# Reading a nanobody interface on a 4Fe-4S dicluster protein

A tryptophan sits on a helix of our target, a 4Fe-4S dicluster domain-containing protein from the Terrabacteria group, and several side chains of a nanobody gather around it. What should they and their neighbours be? Every structure and outcome here comes from computation, not measurement.

Target: MKVANGFKVELKKCVGCKACEMACKQRFELPVGDRRRRVYTQEEGSYPDTAVVFVSMACNHCTDPACVKACPKGALSRDDTLGVVKHDKTKCVGCRRCEWACPYGAITYNGNTKKVDKCEACYDRAEGPACVANCPGKALSWGSVTPDATITGVDLPNPSMTNPNIEFVE

Starting nanobody: QVQLVESGGGLVQAEGSLRLSCLVSGDSISHYNMGWYRQAPGKQREFVARIKFLNRREYADSVRGRFTISKDNSKKTLYLQMGSLQPEDTAVYYCRLLSLSDYWGQGTQVTVSS

Structure prediction before any mutation:
């Protein structure tokens, strides 16, 4: 069975350089404190066998999205053809309910627009997501995925909460 | 249903410390956004602190550096460690958890004497 497009994150290829964060921030001219994609540093293992895992994550474009359910204005919806949860800023009143509802912390607040911001996978960009294009280790890709929203040793939300459409590769 | 119960409030002298606790009944708290709000008499309820995905922490400017938010998932408890307390911190402090529904605790009174 074919699955919708989504982000694939190859953890072994990521060195934590944060080029993906900066590419996204530059494309959307995000103000200080507003990031749609974040690189999280996680430690795992026990001394002396500790390791660092870098996890680049933005919106996971969930198929059962808590953010859509939380929005009282219908500003959020999932486009199942694109595999993208879209945000209509014309309907957004800046109440931030969706920000609180997302278990992945993927929604932020833009102090300049007084509305929320989230990753929409650059669906209107012919070259694809800017974060993918600017990942020197090629740890990020956008395409066909087999969803797997778990990482050994990282305490992530139970995937059944929102059915995130992301594939982590260890 | 989820219930939030705050405790740890009380009377403290200026420059003192208090630790607030918020016990969550029912569900796990590991992956929910949780936080603290406060309301002083005659004022609107205002944001104090929030703990988010992978323990990202956010603070109101008025408390940054003095307050620390944390949680203990095994005890289903959210904490707010408040240091260097001033009379302006006097308020009812509310715990908040947002999942499918927006949950608030009953509040705990913090009074800071000069």
């Amino acid at each position: 069975m074919k699955v919708a497009n989504g982000f694939k994150v190859e953890l072994k290829k990521c060195v934590g350089c944060k080029a993906c964060e900066m590419a996204c921030k530059q494309r959307f001219e995000l103000p200080v404190g507003d990031r749609r994609r974040r690189v999280y540093t996680q430690e795992e293992g026990s001394y002396p066998d500790t390791a660092v895992v870098f996890v680049s994550m933005a919106c996971n474009h969930c198929t059962d999205p808590a953010c859509v359910k939380a929005c009282p204005k219908g500003a959020l919806s999932r486009d199942d053809t694109l595999g993208v949860v879209k945000h209509d800023k014309t309907k957004c009143v800046g109440c931030r309910r969706c920000e609180w509802a997302c278990p992945y912390g993927a929604i932020t607040y833009n102090g300049n627009t007084k509305k929320v911001d989230k990753c929409e996978a650059c669906y209107d960009r012919a070259e694809g997501p800017a974060c993918v294009a600017n990942c020197p280790g090629k740890a990020l890709s956008w395409g066909s995925v087999t969803p797997d929203a778990t990482i050994t040793g990282v305490d992530l939300p139970n995937p059944s909460m929102t059915n995130p459409n992301i594939e982590f590769v260890e | 249903q989820v219930q939030l119960v705050e405790s740890g409030g009380g009377l403290v002298q200026a420059e003192g410390s208090l630790r607030l606790s918020c016990l969550v009944s029912g569900d796990s708290i590991s992956h929910y956004n949780m936080g603290w709000y406060r309301q002083a008499p005659g004022k609107q309820r205002e944001f104090v602190a929030r703990i988010k995905f992978l323990n990202r922490r956010e603070y109101a400017d008025s408390v940054r550096g003095r307050f620390t938010i944390s949680k203990d998932n095994s005890k289903k408890t959210l904490y707010l460690q408040m240091g260097s307390l001033q009379p302006e911190d006097t308020a009812v402090y509310y715990c908040r958890l947002l999942s499918l529904s927006d949950y608030w605790g009953q509040g705990t009174q913090v009074t800071v004497s000069s």

Numbering runs sequentially along each chain, with no antibody scheme. Mutated residues are always the binder's, and each candidate is built on the baseline, the best design so far.

## Candidate 1

Met34 in CDR1 only grazes that tryptophan, the target's Trp100. Could valine in its place weaken the interaction?

Prediction: Yes, it likely weakens it. No reliable pose emerges, and so slight a contact does not explain why.

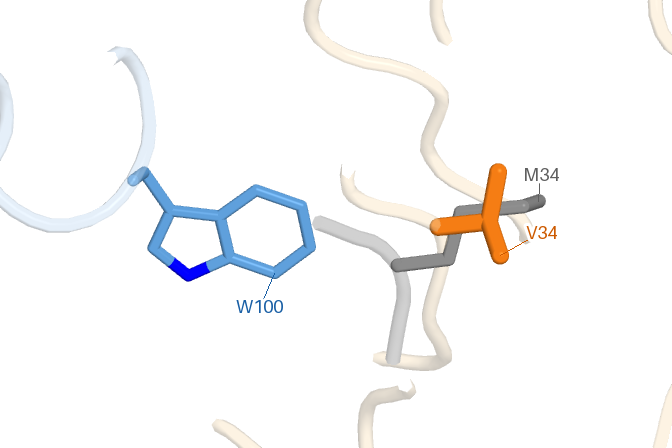
Valine in place of Met34 near target Trp100, with the old side chain gray, the new orange and target residues blue. These views use one predicted model apiece and draw its polar contacts as dashes; some don't hold up in repeat predictions, and the text doesn't count them.

## Candidate 2

Take tryptophan in place of Asn33, glutamate in place of Met34 and serine in place of CDR3's Leu98. Asn33 hydrogen-bonds to the target backbone at Trp100 and Cys102, Met34 grazes Trp100, and Leu98 rests on target Arg97, Trp100 and Ala101. How does this candidate bind?

Prediction: More weakly than the baseline. Its pose is uncertain. Lost hydrogen bonds, lost packing or a buried charge could each be responsible.

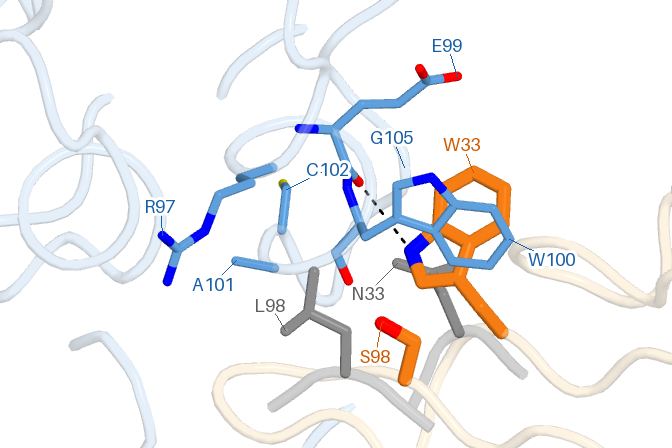
Tryptophan in place of Asn33 and serine in place of Leu98, near target Trp100 and Cys102.

## Candidate 3

Now phenylalanine replaces Tyr32, proline replaces Phe53 and aspartate replaces Arg96. Tyr32 touches target Met161, Arg96 lies against target Trp100, and CDR2's Phe53 nestles among target Tyr40, Met57, Pro103, Tyr104, Leu156 and Pro157. What follows for binding?

Prediction: Reduced binding. No dependable pose forms. Emptying that hydrophobic patch is a plausible cause, though not isolated.

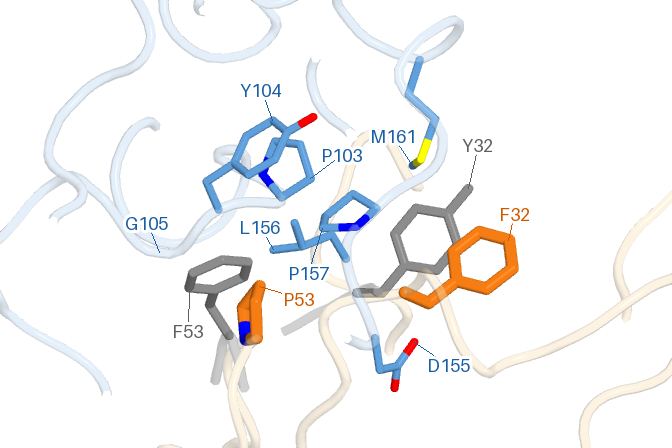
Proline in place of Phe53 and phenylalanine in place of Tyr32, near target Tyr104, Pro157 and Met161.

## Candidate 4

Leu98 covers target Arg97, Trp100 and Ala101. Could tyrosine in its place weaken the interaction?

Prediction: Unlikely; it should stay similar. The ring keeps only Trp100. The binder's Leu100 gains target Lys69 and Ala70, while its Arg50 loses a salt bridge to target Glu99 and its Asn33 and Tyr37 stop packing against Trp100. Gains and losses may cancel.

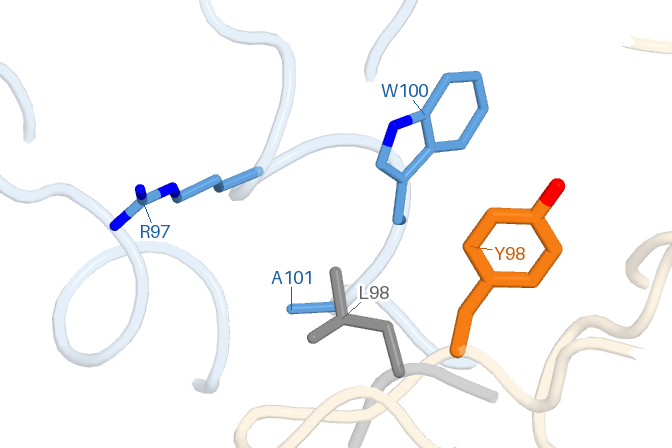
Tyrosine in place of Leu98, beside target Arg97, Trp100 and Ala101.

## Candidate 5

Consider alanine in place of Ser30, glutamine in place of Asn33 and aspartate in place of Ser99. Ser30 has no steady partner, Asn33 bonds to the target backbone, and Ser99 brushes target Ala101. How does binding compare?

Prediction: Far weaker than the baseline. The pose is unreliable. Glutamine may be too long for asparagine's hydrogen bonds, but the other mutations could contribute.

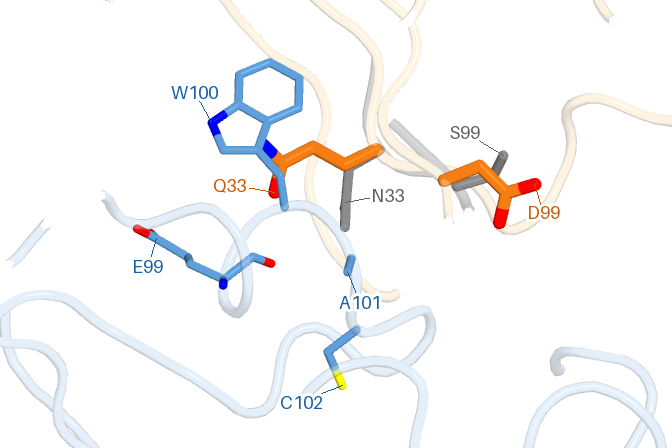
Glutamine in place of Asn33 and aspartate in place of Ser99, overlaid on the earlier pose near target Trp100 and Cys102.

## Candidate 6

Combine leucine in place of His31, valine in place of Met34 and tyrosine in place of Leu98. His31 hydrogen-bonds to target Asp155 and the Leu156 backbone, Met34 grazes target Trp100, and Leu98 covers Arg97, Trp100 and Ala101. What is the consequence?

Prediction: Enhanced binding, and all three carry forward. Leu31 has no steady contact, Val34 still grazes Trp100, Tyr98 meets Trp100 and Ala101, and the binder's Tyr32 reaches target Pro157. Salt bridges from binder Lys52 and Asp102 disappear. Neither Val34 nor Tyr98 helps alone, so Leu31 or the combination presumably matters; the contacts leave this unexplained.

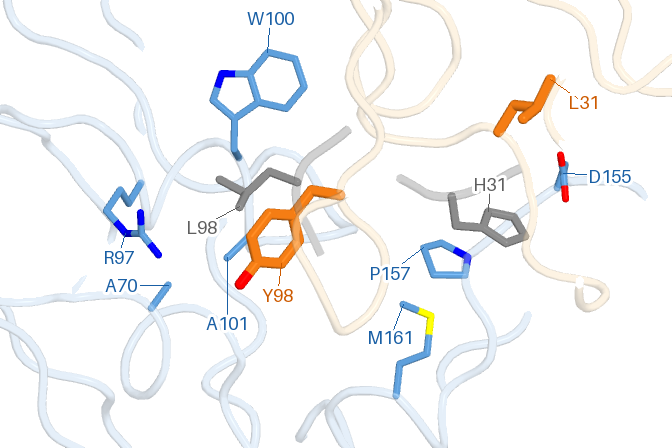
Tyrosine in place of Leu98 and leucine in place of His31, near target Trp100, Ala101 and Asp155.

## Candidate 7

The binder's Leu100, in CDR3, leans on target Met161. Could glutamine in its place weaken the interaction?

Prediction: Unlikely; it should stay similar. Glutamine hardly reaches Met161, suggesting this contact contributes little.

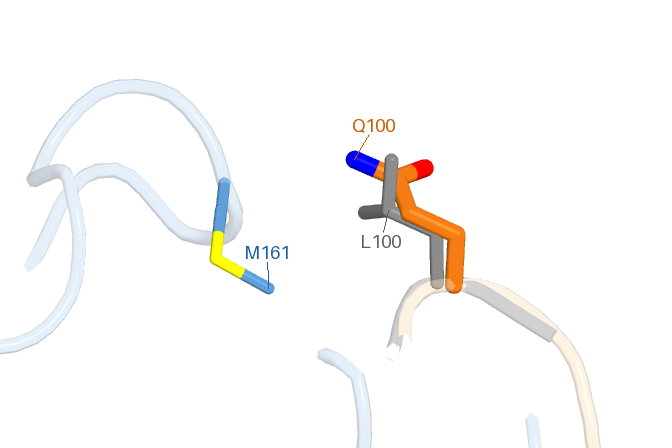
Glutamine in place of Leu100, beside target Met161.

## Candidate 8

The binder's Ser99 now just brushes target Met161. With tyrosine in its place, how does the candidate bind?

Prediction: Far more tightly than the baseline, which it replaces. The ring settles against Met161, probably supplying nonpolar surface that serine lacks. Aromatic rings pair well with methionine's polarizable sulfur.

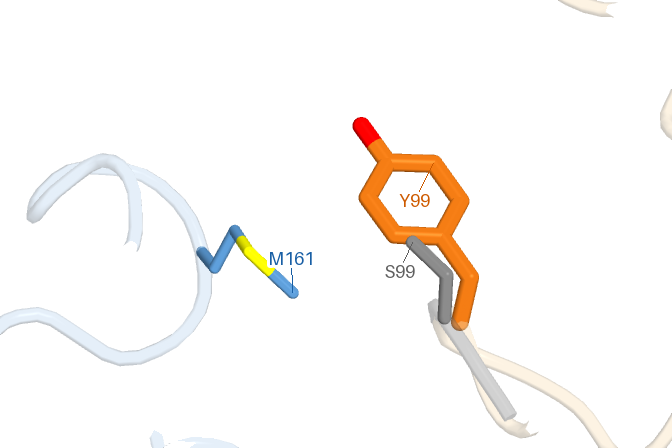
Tyrosine in place of Ser99, beside target Met161.

## Candidate 9

In this baseline, CDR1's Tyr32 only skims target Pro103. What does leucine in its place do to binding?

Prediction: Binding is enhanced, giving a new baseline. Leu32 fits against target Pro157 and Met161, and the framework's Tyr37 gains a hydrogen bond to target Trp100. A compact hydrophobe seems to suit this nonpolar corner.

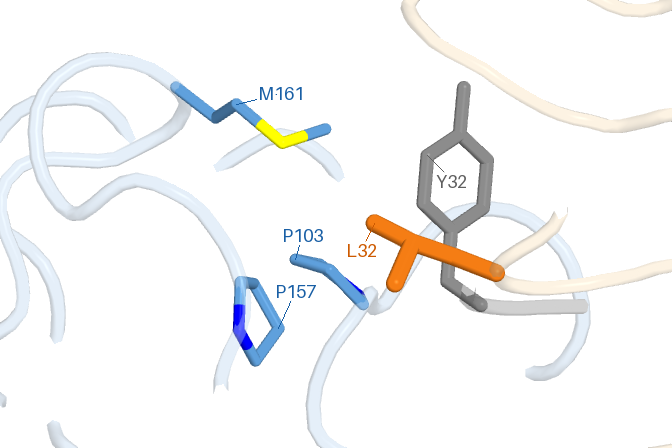
Leucine in place of Tyr32, near target Pro103, Pro157 and Met161.

## Candidate 10

Try lysine in place of Arg56, valine in place of Tyr98 and lysine in place of Leu100. CDR2's Arg56 lies against target Tyr40 and the like-charged Arg38, Tyr98 covers target Trp100 and Ala101, and Leu100 touches target Met161. Could these weaken the interaction?

Prediction: Yes, likely by a wide margin. No trustworthy pose appears. Losing the Tyr98 ring is one suspect among three.

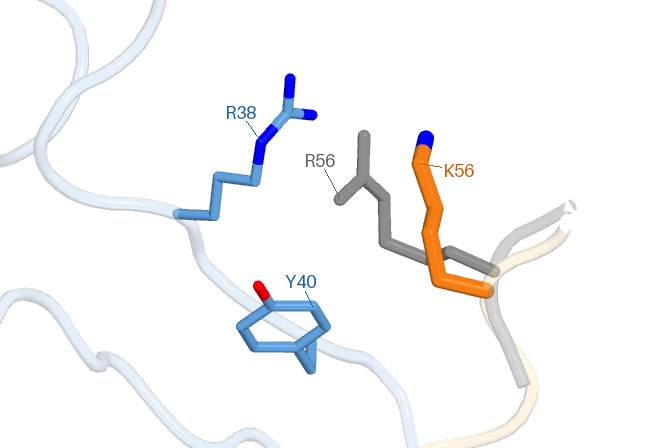
Lysine in place of Arg56, near target Arg38 and Tyr40.

## Candidate 11

Here leucine replaces Arg50, glutamine replaces Arg56 and alanine replaces Tyr98. CDR2's Arg50 pairs with target Glu99 and touches Trp100, Arg56 meets target Arg38 and Tyr40, and Tyr98 covers Trp100 and Ala101. How does this candidate bind?

Prediction: Much more weakly than the baseline. Gln56 hydrogen-bonds to Arg38 and Tyr40. Leu50 and Ala98 still touch Trp100, but the salt bridge, the ring and binder Tyr37's hydrogen bond are gone, which probably outweighs the gains.

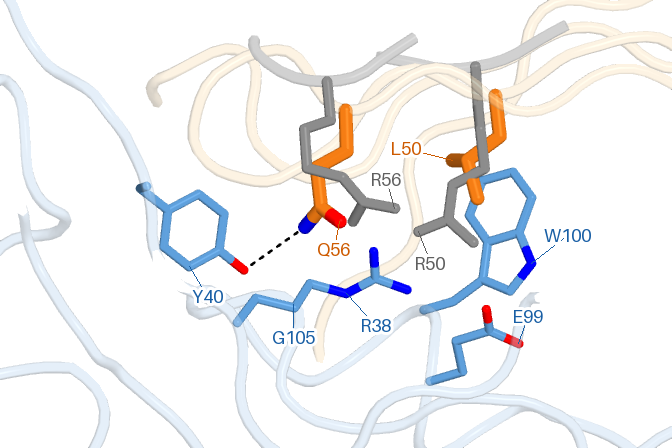
Glutamine in place of Arg56 and leucine in place of Arg50, near target Arg38, Tyr40, Glu99 and Trp100.

## Candidate 12

Arg56 sits on target Tyr40, close to positive Arg38. What follows from glutamine in its place, alone?

Prediction: Essentially unaltered binding. Gln56 keeps Tyr40 and hydrogen-bonds to Arg38, yet removing the like charge brings no clear gain. Candidate 11's loss therefore points to positions 50 and 98.

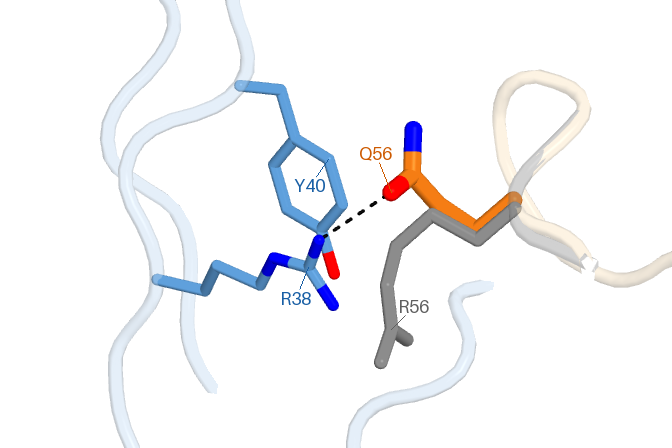
Glutamine in place of Arg56, beside target Arg38 and Tyr40.

## Candidate 13

Put tyrosine in place of Arg50, aspartate in place of Phe53 and tryptophan in place of Tyr98. Arg50 pairs with target Glu99, Phe53 fills the patch around target Tyr104, and Tyr98 covers target Trp100 and Ala101. Could these weaken the interaction?

Prediction: Yes, likely a great deal. The model finds no convincing pose. Burying aspartate among hydrophobes should be costly, although the three effects cannot be separated.

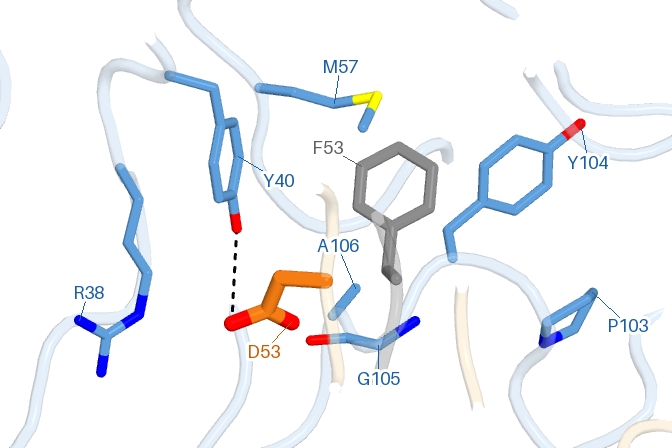
Aspartate in place of Phe53, near target Tyr40, Met57 and Tyr104.

## Candidate 14

Leu100 still touches target Met161, now alongside the binder's Leu32 and Tyr99. How does glutamine in its place compare here?

Prediction: It binds about as the baseline does. Gln100 has no lasting contact, so the leucine again looks dispensable.

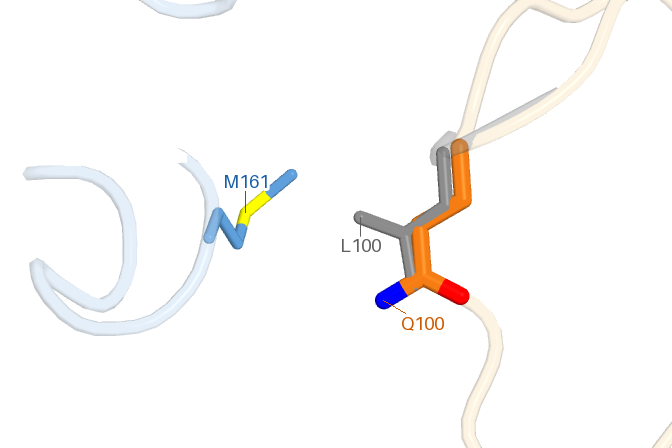
Glutamine in place of Leu100, near target Met161.

## Candidate 15

CDR2's Glu58 lies near the like-charged target Glu99. What is the consequence of aspartate in its place?

Prediction: Binding is about unaltered. Asp58 remains near Glu99, so any repulsion presumably persists.

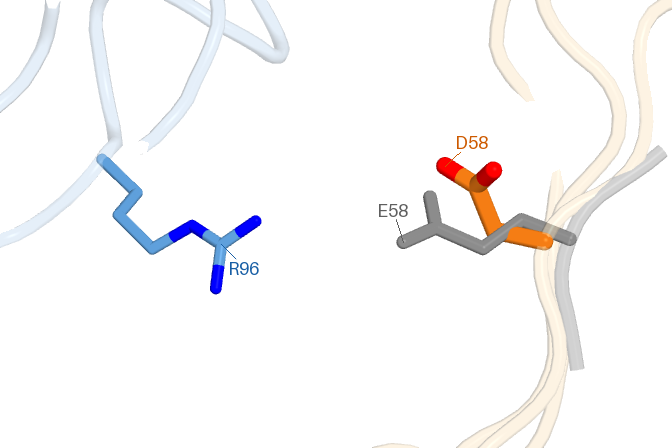
Aspartate in place of Glu58, with target Arg96.

## Candidate 16

Tyr98 covers target Trp100 and Ala101. Could the original leucine in its place weaken the interaction?

Prediction: Yes, it likely weakens it greatly. Leu98 touches both, plus target Arg97. Binder Tyr99 gains target Ala66, Pro103 and a hydrogen bond to the Met161 backbone, while binder Leu100 leaves Met161. Contacts alone do not explain the drop. Since the two residues tie in candidate 4, tyrosine's value apparently depends on the other mutations, perhaps through CDR3's shape.

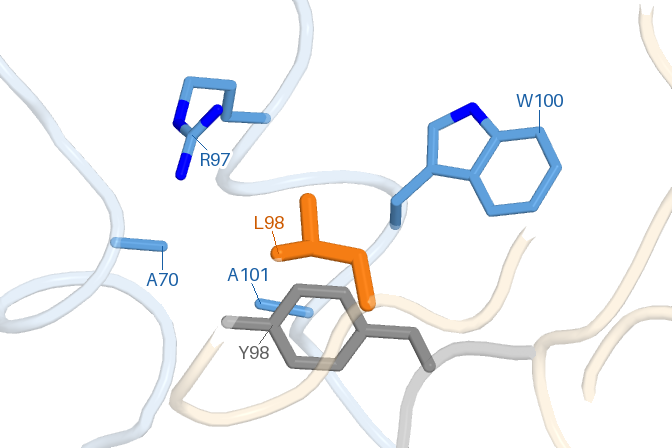
Leucine in place of Tyr98, beside target Arg97, Trp100 and Ala101.

## What does this target want?

Candidate 9 is the best design, carrying Leu31, Leu32, Val34, Tyr98 and Tyr99. It has a confidently modelled interface and is predicted to bind far better than the start.

Final nanobody: QVQLVESGGGLVQAEGSLRLSCLVSGDSISLLNVGWYRQAPGKQREFVARIKFLNRREYADSVRGRFTISKDNSKKTLYLQMGSLQPEDTAVYYCRLYYLSDYWGQGTQVTVSS

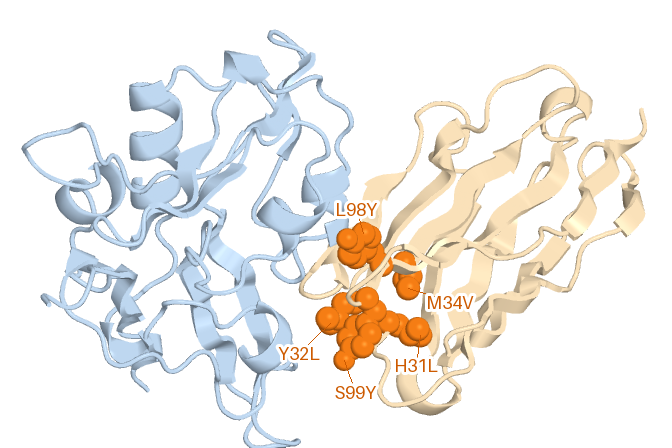
The final complex, with the target pale blue, the binder pale orange and side chains differing from the start as orange spheres.

The predictions favor surrounding target Trp100 with the binder's Asn33, Tyr37, Arg50, Arg96 and Tyr98, with Asn33 bonding to the target backbone and Arg50 pairing with target Glu99. They also favor Phe53 in the hydrophobic patch around target Tyr104. The best single-mutation support is for an aromatic ring at binder position 99 and a compact hydrophobe at 32, both against target Met161, and for tyrosine at 98 in their company.

Binder positions 56 and 100 tolerate glutamine, and 58 tolerates aspartate. The predictions argue against shrinking Tyr98 in the final design or introducing Val34 alone. Replacing Asn33, Arg50 or Phe53 also looks risky, though that evidence comes only from combined mutations.